Minibinder designs against an MqsR family toxin

The target is a type II toxin-antitoxin system MqsR family toxin from Hyphomicrobiales.

Target sequence: MEKRRPTYDLNAIKAAIGSVETLAITTSALRSAVALGFDRAGIAETINAIDRRMFVKSMTTFADHRMWQDVYHVPARGFILYVKFQADVMTEFAVISFKEQ

Starting binder: PSPEMRELLGRLAALVRAGASNAEVRRFLDEFLRTVTDPEARDATEDFIDILEAFPRLRVVEVPSAGPPEFQFERRR

Computed backbone of the complex, before any changes:
């Protein structure tokens, strides 16, 4: 299921995970980011640079149809990145994807 | 659903019904991901892995389904 509105507040995402110290990211997303030359600081900088215009869609997960993921297409370092966020009941955020679009 | 999708969902349901820990579920998913060839089954496997890794306070539970096994995540006790 998809919608054209964000499920999560972008400023809340940035506040929660937008620094090296607070970055929460899956192993697969981190591996993809490292393959493109991003370290944890670069990922955090990229997250803080996201604006609302970069939002693409929100979609539910296969594993739990109640969980939503927000997708952004983010220009950074010559790439157009596919960056995807999810939260646990709106209290914890994580980067689920960080890869070339 | 594809044979690999049925295998994924069936084996996951069996683990959940047996009371498998998050570590046991994760180990199965990692193993399954290494050999899966069907794109749909791969994507589903990755969804489960991503959520378990991102939110270690959640666990997989089975929910009622008229068709193939279905799941949700709920807070661990």
């Amino acid at each position: 299921m998809e919608k054209r509105r964000p499920t999560y507040d972008l400023n809340a995402i940035k506040a929660a995970i937008g620094s090296v110290e607070t970055l929460a990211i899956t192993t697969s997303a981190l591996r993809s980011a490292v393959a493109l030359g991003f370290d944890r600081a670069g990922i955090a900088e990229t997250i803080n640079a996201i604006d609302r215009r970069m939002f693409v869609k929100s979609m539910t997960t296969f594993a739990d149809h109640r969980m939503w993921q927000d997708v952004y297409h983010v220009p950074a370092r010559g790439f157009i990145l596919y960056v995807k966020f999810q939260a646990d009941v709106m209290t914890e955020f994580a980067v689920i994807s960080f890869k070339e679009q | 659903p594809s044979p690999e999708m049925r295998e994924l969902l069936g084996r996951l349901a069996a683990l959940v019904r047996a009371g498998a820990s998050n570590a046991e579920v994760r180990r199965f998913l990692d193993e399954f991901l290494r050999t899966v060839t069907d794109p749909e089954a791969r994507d589903a496997t990755e969804d489960f892995i991503d959520i378990l890794e991102a939110f270690p306070r959640l666990r997989v539970v089975e929910v009622p389904s008229a068709g193939p096994p279905e799941f949700q995540f709920e807070r661990r006790r």

All structures and binding effects described here are computed predictions, not measurements.

Design 1. The swaps L9K, I51T and R76A are predicted to weaken binding relative to the starting binder, the first baseline. On binder helix 3, I51 rests against target T61 and M67; the smaller threonine keeps M67, loses T61 and hydrogen-bonds to target Q86. Binder K9 still meets target F62, binder L58 picks up M67, and position 76 has no lasting contact either way. Reduced hydrophobic packing may be the cost, though no swap is tested alone.

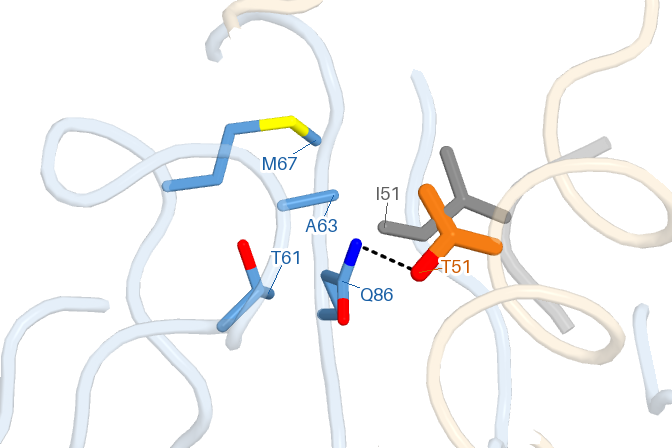
I51T, with the old side chain gray, the new one orange, and target T61, A63, M67 and Q86 blue. Dashes in these pictures mark polar contacts in a single prediction; the discussion ignores those that don't recur across predictions.

Design 2. With D47K, F48D and L58N, the binder ranks far worse and cannot be placed reliably. In the baseline, binder D47 hydrogen-bonds to the backbone of target F62, binder F48 lies against target F62 and A63, and binder L58 only grazes the surface. Reversing one charge and replacing an aromatic ring with an acid probably disrupts the hold on this target loop.

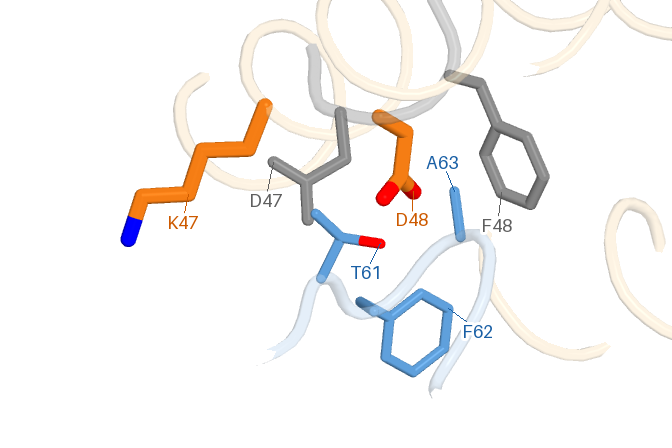
D47K and F48D, overlaid on the baseline pose, with target T61, F62 and A63.

Design 3. Pairing D50E with I51Y makes predicted binding much weaker and leaves the binding mode uncertain. Binder D50 normally touches target T26 and I96 and hydrogen-bonds to target S28. Both swaps enlarge side chains already in contact with the target, so crowding is plausible.

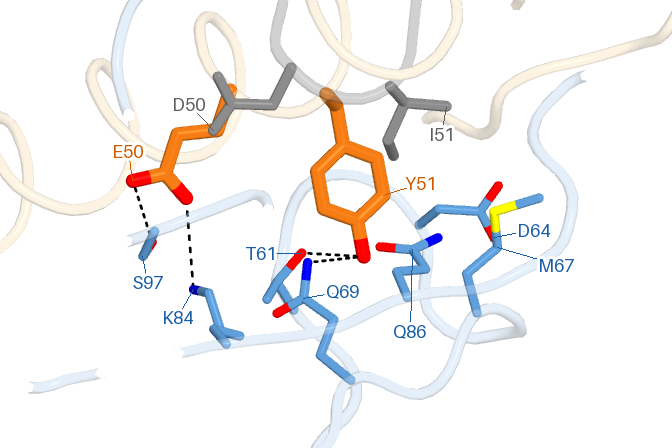
D50E and I51Y, with target residues including T61, M67, K84 and Q86.

Design 4. F55N alone comes out behind in the prediction. From a binder loop, F55 spreads across target Q86, A87, D88, E92 and A94, whereas asparagine offers only a hydrogen bond to Q86. Binder D47 and D50 gain salt bridges to target K84, but backbone hydrogen bonds to target F62 and T27 disappear. The new polar contacts apparently cannot replace the ring's broad packing.

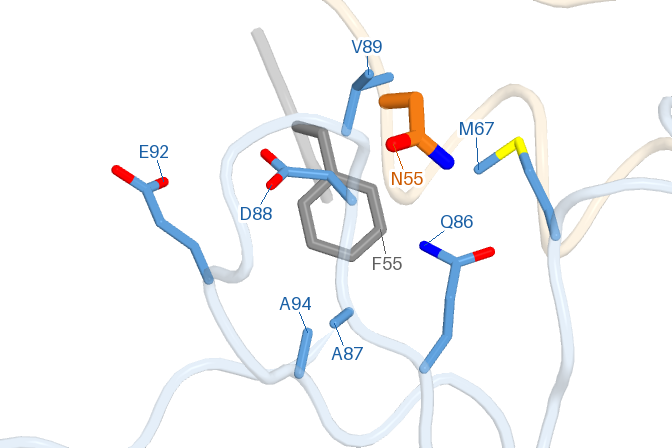
F55N, with target residues including Q86, A87, D88, E92 and A94.

Design 5. E53D, F55L and F71Y together are predicted to impair binding severely, and no dependable complex emerges. In the baseline, E53 on binder helix 3 contacts target T26 and hydrogen-bonds to the side chain and backbone of target T27. Aspartate may fall short of these partners, while leucine lacks the flat face of binder F55. Binder F71 is peripheral, but its share is unknown.

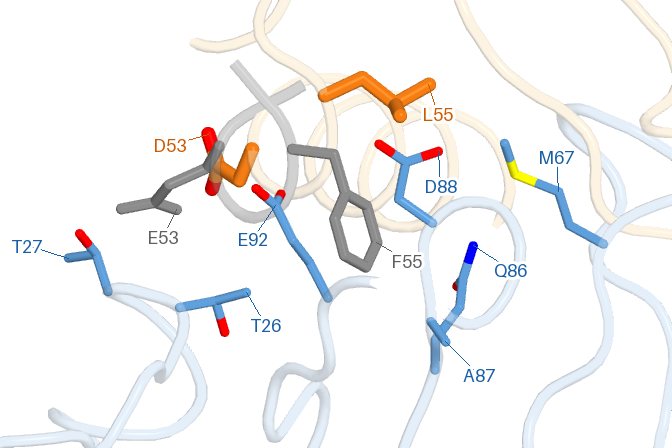
E53D and F55L, overlaid on the baseline pose, near target T26, T27, Q86 and D88.

Design 6. T35R with D50N is predicted to strengthen binding, and this design becomes the baseline. Binder N50 keeps the aspartate's contacts with target T26, S28 and I96, while position 35 on binder helix 2 has no steady contact before or after. A neutral amide may be easier to bury beside hydrophobic I96, but the contacts do not explain the gain or show which swap supplies it.

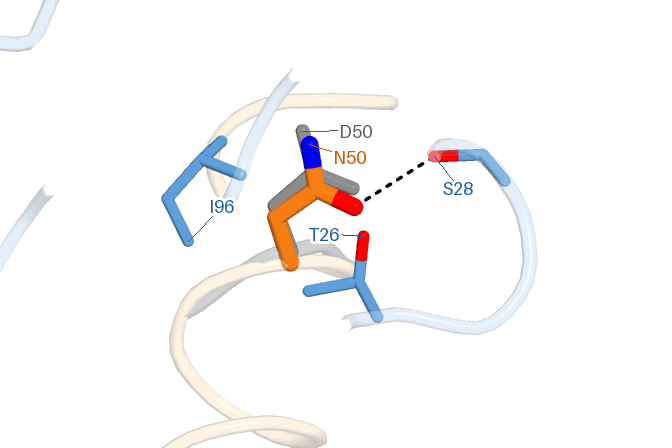
D50N, with target T26, S28 and I96.

Design 7. F55Q ranks far worse than the new baseline. Glutamine touches target D88 and hydrogen-bonds to the backbone of target E92, but gives up packing against target Q86, A87 and A94. Binder L58 also leaves D88. An added hydrogen bond from binder N50 to target T26 seems poor compensation for the missing ring.

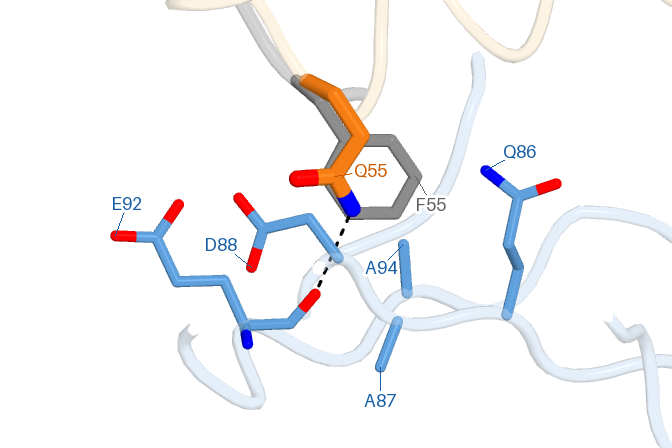
F55Q, with target Q86, A87, D88, E92 and A94.

Design 8. Predicted binding is much weaker with F55M and L58V. Methionine settles against target M67, D88 and V89, away from Q86, A87 and A94, and the shorter valine on binder strand 1 loses its contact with D88. Among other shifts, binder D47 trades its bond to the target F62 backbone for a salt bridge to target K84. Hydrophobicity alone may not suffice at position 55, although L58V could share the blame.

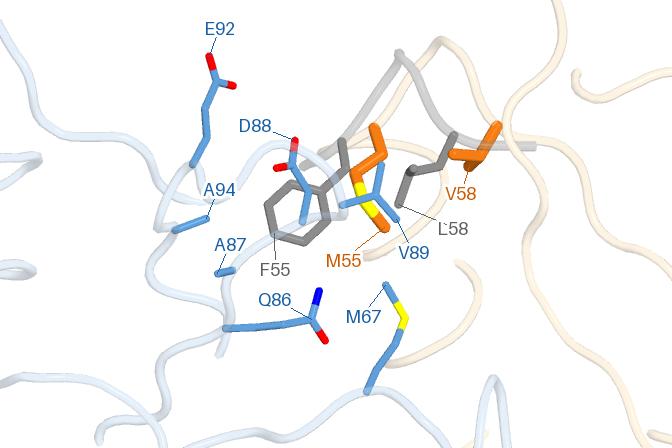
F55M and L58V, with target residues including M67, Q86, D88 and V89.

Design 9. F55N, now in the binder carrying R35 and N50, falls far behind in the prediction. Asparagine contacts only target D88, hydrogen-bonding to its backbone, and binder L58 loses its own contact there. Again, a polar amide appears unable to stand in for an aromatic surface.

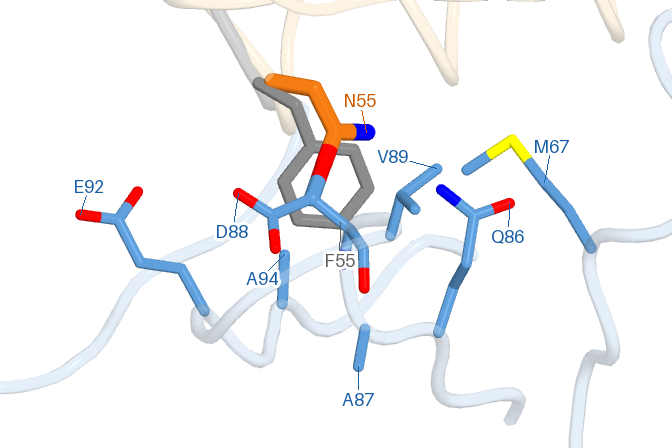
F55N, with target residues including Q86, A87, D88 and A94.

Design 10. E40D, D47E and R57G are predicted to improve binding, and all three enter the baseline. Binder E47 keeps the hydrogen bond to the target F62 backbone, adds one to the target A63 backbone, and lies along target T61, F62 and A63. Binder positions 40 and 57 have no stable contact in either design. Glutamate's longer reach is the likeliest explanation, though it is not tested separately.

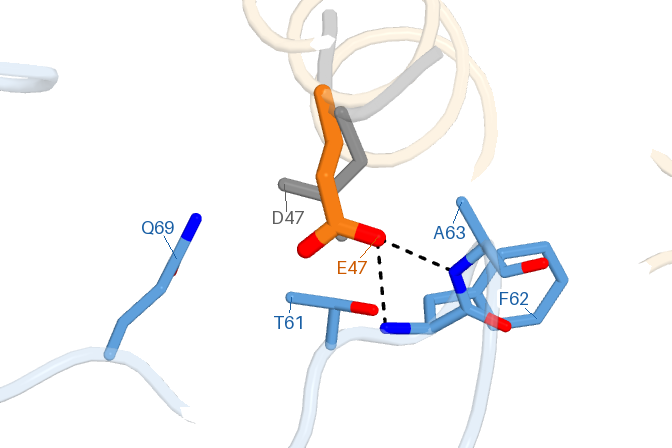
D47E, with target T61, F62, A63 and Q69.

Design 11. Combining E47D with L58I ranks far worse, with no trustworthy placement. Shortening binder E47 presumably gives up its added grip on the target loop, while isoleucine changes the shape that meets target D88. Earlier baselines dock with D47, so L58I or the changed background may also matter.

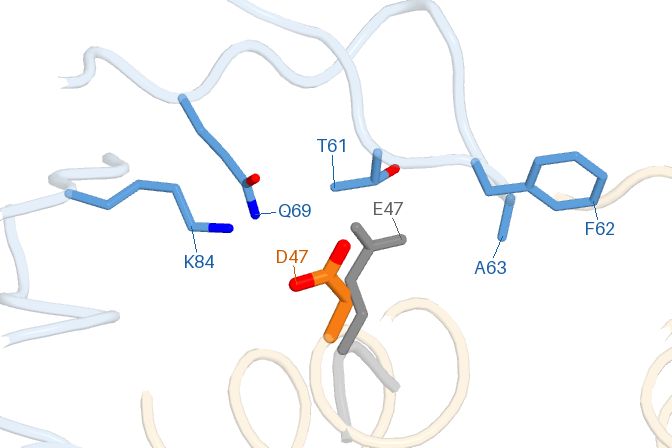
E47D, with target T61, F62, A63, Q69 and K84.

Design 12. E47L and F48W are predicted to weaken binding sharply, leaving the new contacts unresolved. Leucine cannot make glutamate's hydrogen bonds to the backbone of target F62 and A63. Tryptophan may also be too bulky where binder F48 fits against those same residues.

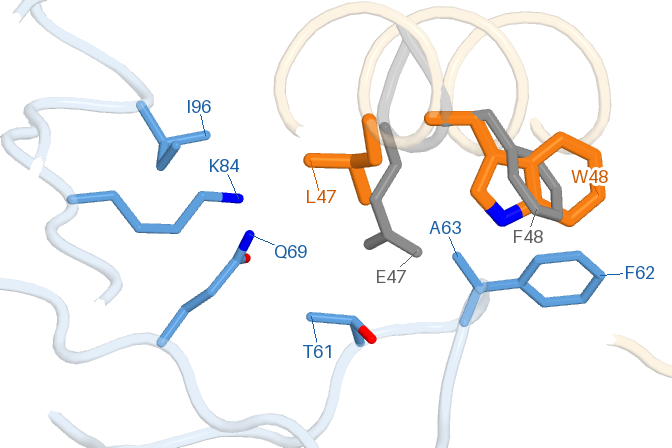
E47L and F48W, overlaid on the baseline pose, near target T61, F62 and A63.

Design 13. A54V, F71D and Q72I come out far behind in the prediction, without a reliable complex. On binder strand 2, Q72 lies against target D64 and R66 and makes a hydrogen bond to R66 that an isoleucine side chain cannot. Binder A54 and F71 only brush the target, but valine may crowd target A94 and I96, and aspartate may repel D64.

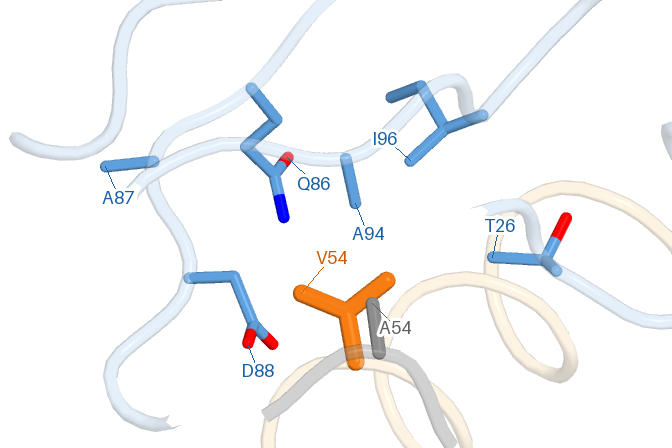
A54V, with target residues including T26, A94 and I96.

Design 14. With N50D, F55W and Q72L, predicted binding is far weaker and the binder's position is uncertain. The swaps restore a charge beside target I96, enlarge the ring facing target Q86 and A87, and remove the amide that bonds to target R66. Any of these could contribute.

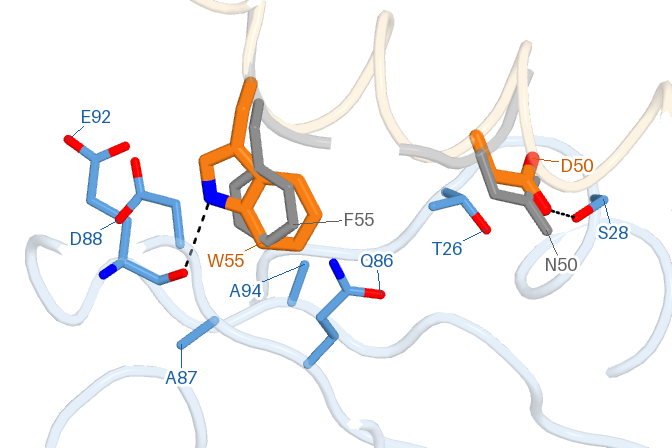
N50D and F55W, with target residues including T26, S28, Q86 and A87.

Design 15. L9V, E53D and F71G rank far worse and yield no credible arrangement. Each shortens a binder side chain: L9 on helix 1 meets target F62, E53 bonds to target T27, and F71 skims target A63 and D64. Lost reach is one possible cause; glycine loosening strand 2 is another.

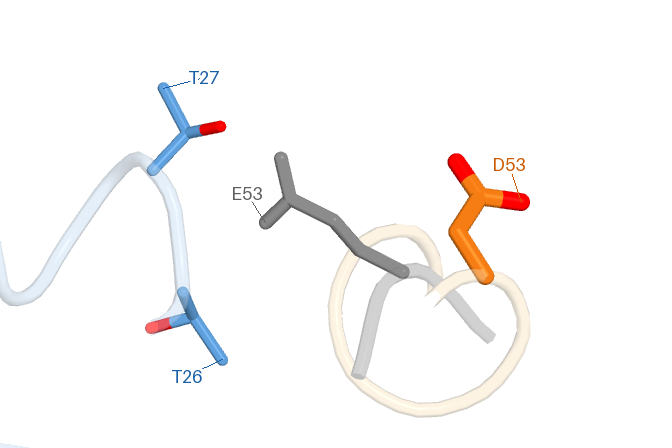
E53D, with target T26 and T27.

Design 16. E53Y by itself is predicted to impair binding greatly. The complex cannot be modelled with confidence, but the loss belongs to this swap. A bulky phenol probably cannot reproduce glutamate's hydrogen bonds to both the side chain and backbone of target T27.

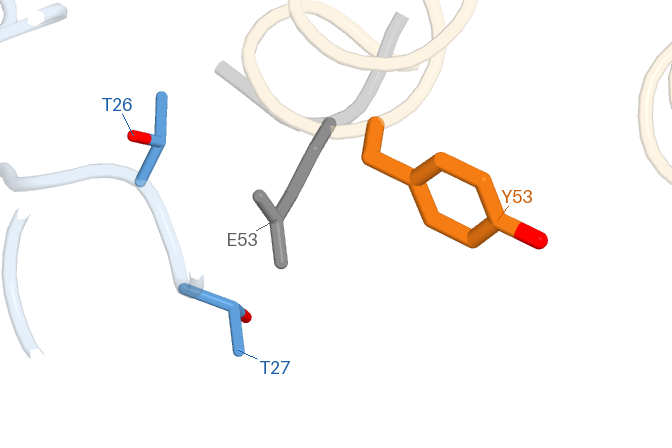
E53Y, with target T26 and T27.

Design 17. D43H comes out ahead in the prediction and is kept. Neither side chain at this position on binder helix 3 steadily touches the target, so the contacts leave the gain unexplained.

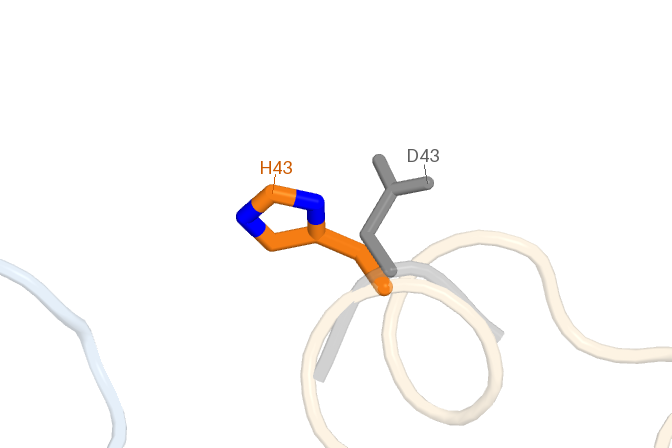
D43H, with no target residue close enough to be drawn.

Design 17 is the best overall. It carries T35R, E40D, D43H, D47E, D50N and R57G, ranks far better than the start, and has a confidently predicted interface.

Final binder: PSPEMRELLGRLAALVRAGASNAEVRRFLDEFLRRVTDPDARHATEEFINILEAFPGLRVVEVPSAGPPEFQFERRR

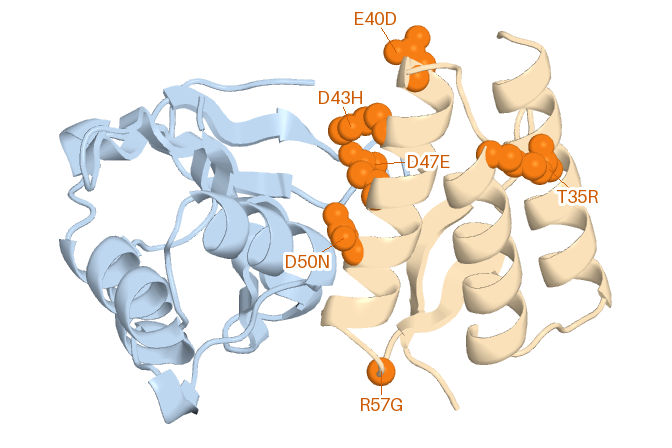
The final complex, with the target pale blue, the binder pale orange, and side chains that differ from the start as orange spheres.

The predictions favor a binder that surrounds target F62 with nonpolar side chains, here M5, L9, A44 and F48, and reaches the backbone of that loop with a glutamate at 47. Binder I51 adds packing against target M67 and Q86. On strand 2, binder Q72 hydrogen-bonds to target R66, binder F73 makes backbone hydrogen bonds with target D64 and R66, and binder R75 forms a salt bridge with target D88.

Around target T26, T27 and S28, the favored binder residues are hydrogen-bonding ones, asparagine at 50 and glutamate at 53. Against target Q86, A87, D88 and A94, the predictions prefer phenylalanine at 55, with leucine at 58 alongside.

The clearest things to avoid, because single swaps test them, are an amide at binder position 55 and tyrosine at 53. Combined swaps also argue, less directly, against shortening binder E47 or E53, making Q72 hydrophobic, or adding bulk at 48, 51 and 55. In these predictions, a new hydrogen bond does not make up for losing a well-fitted aromatic ring.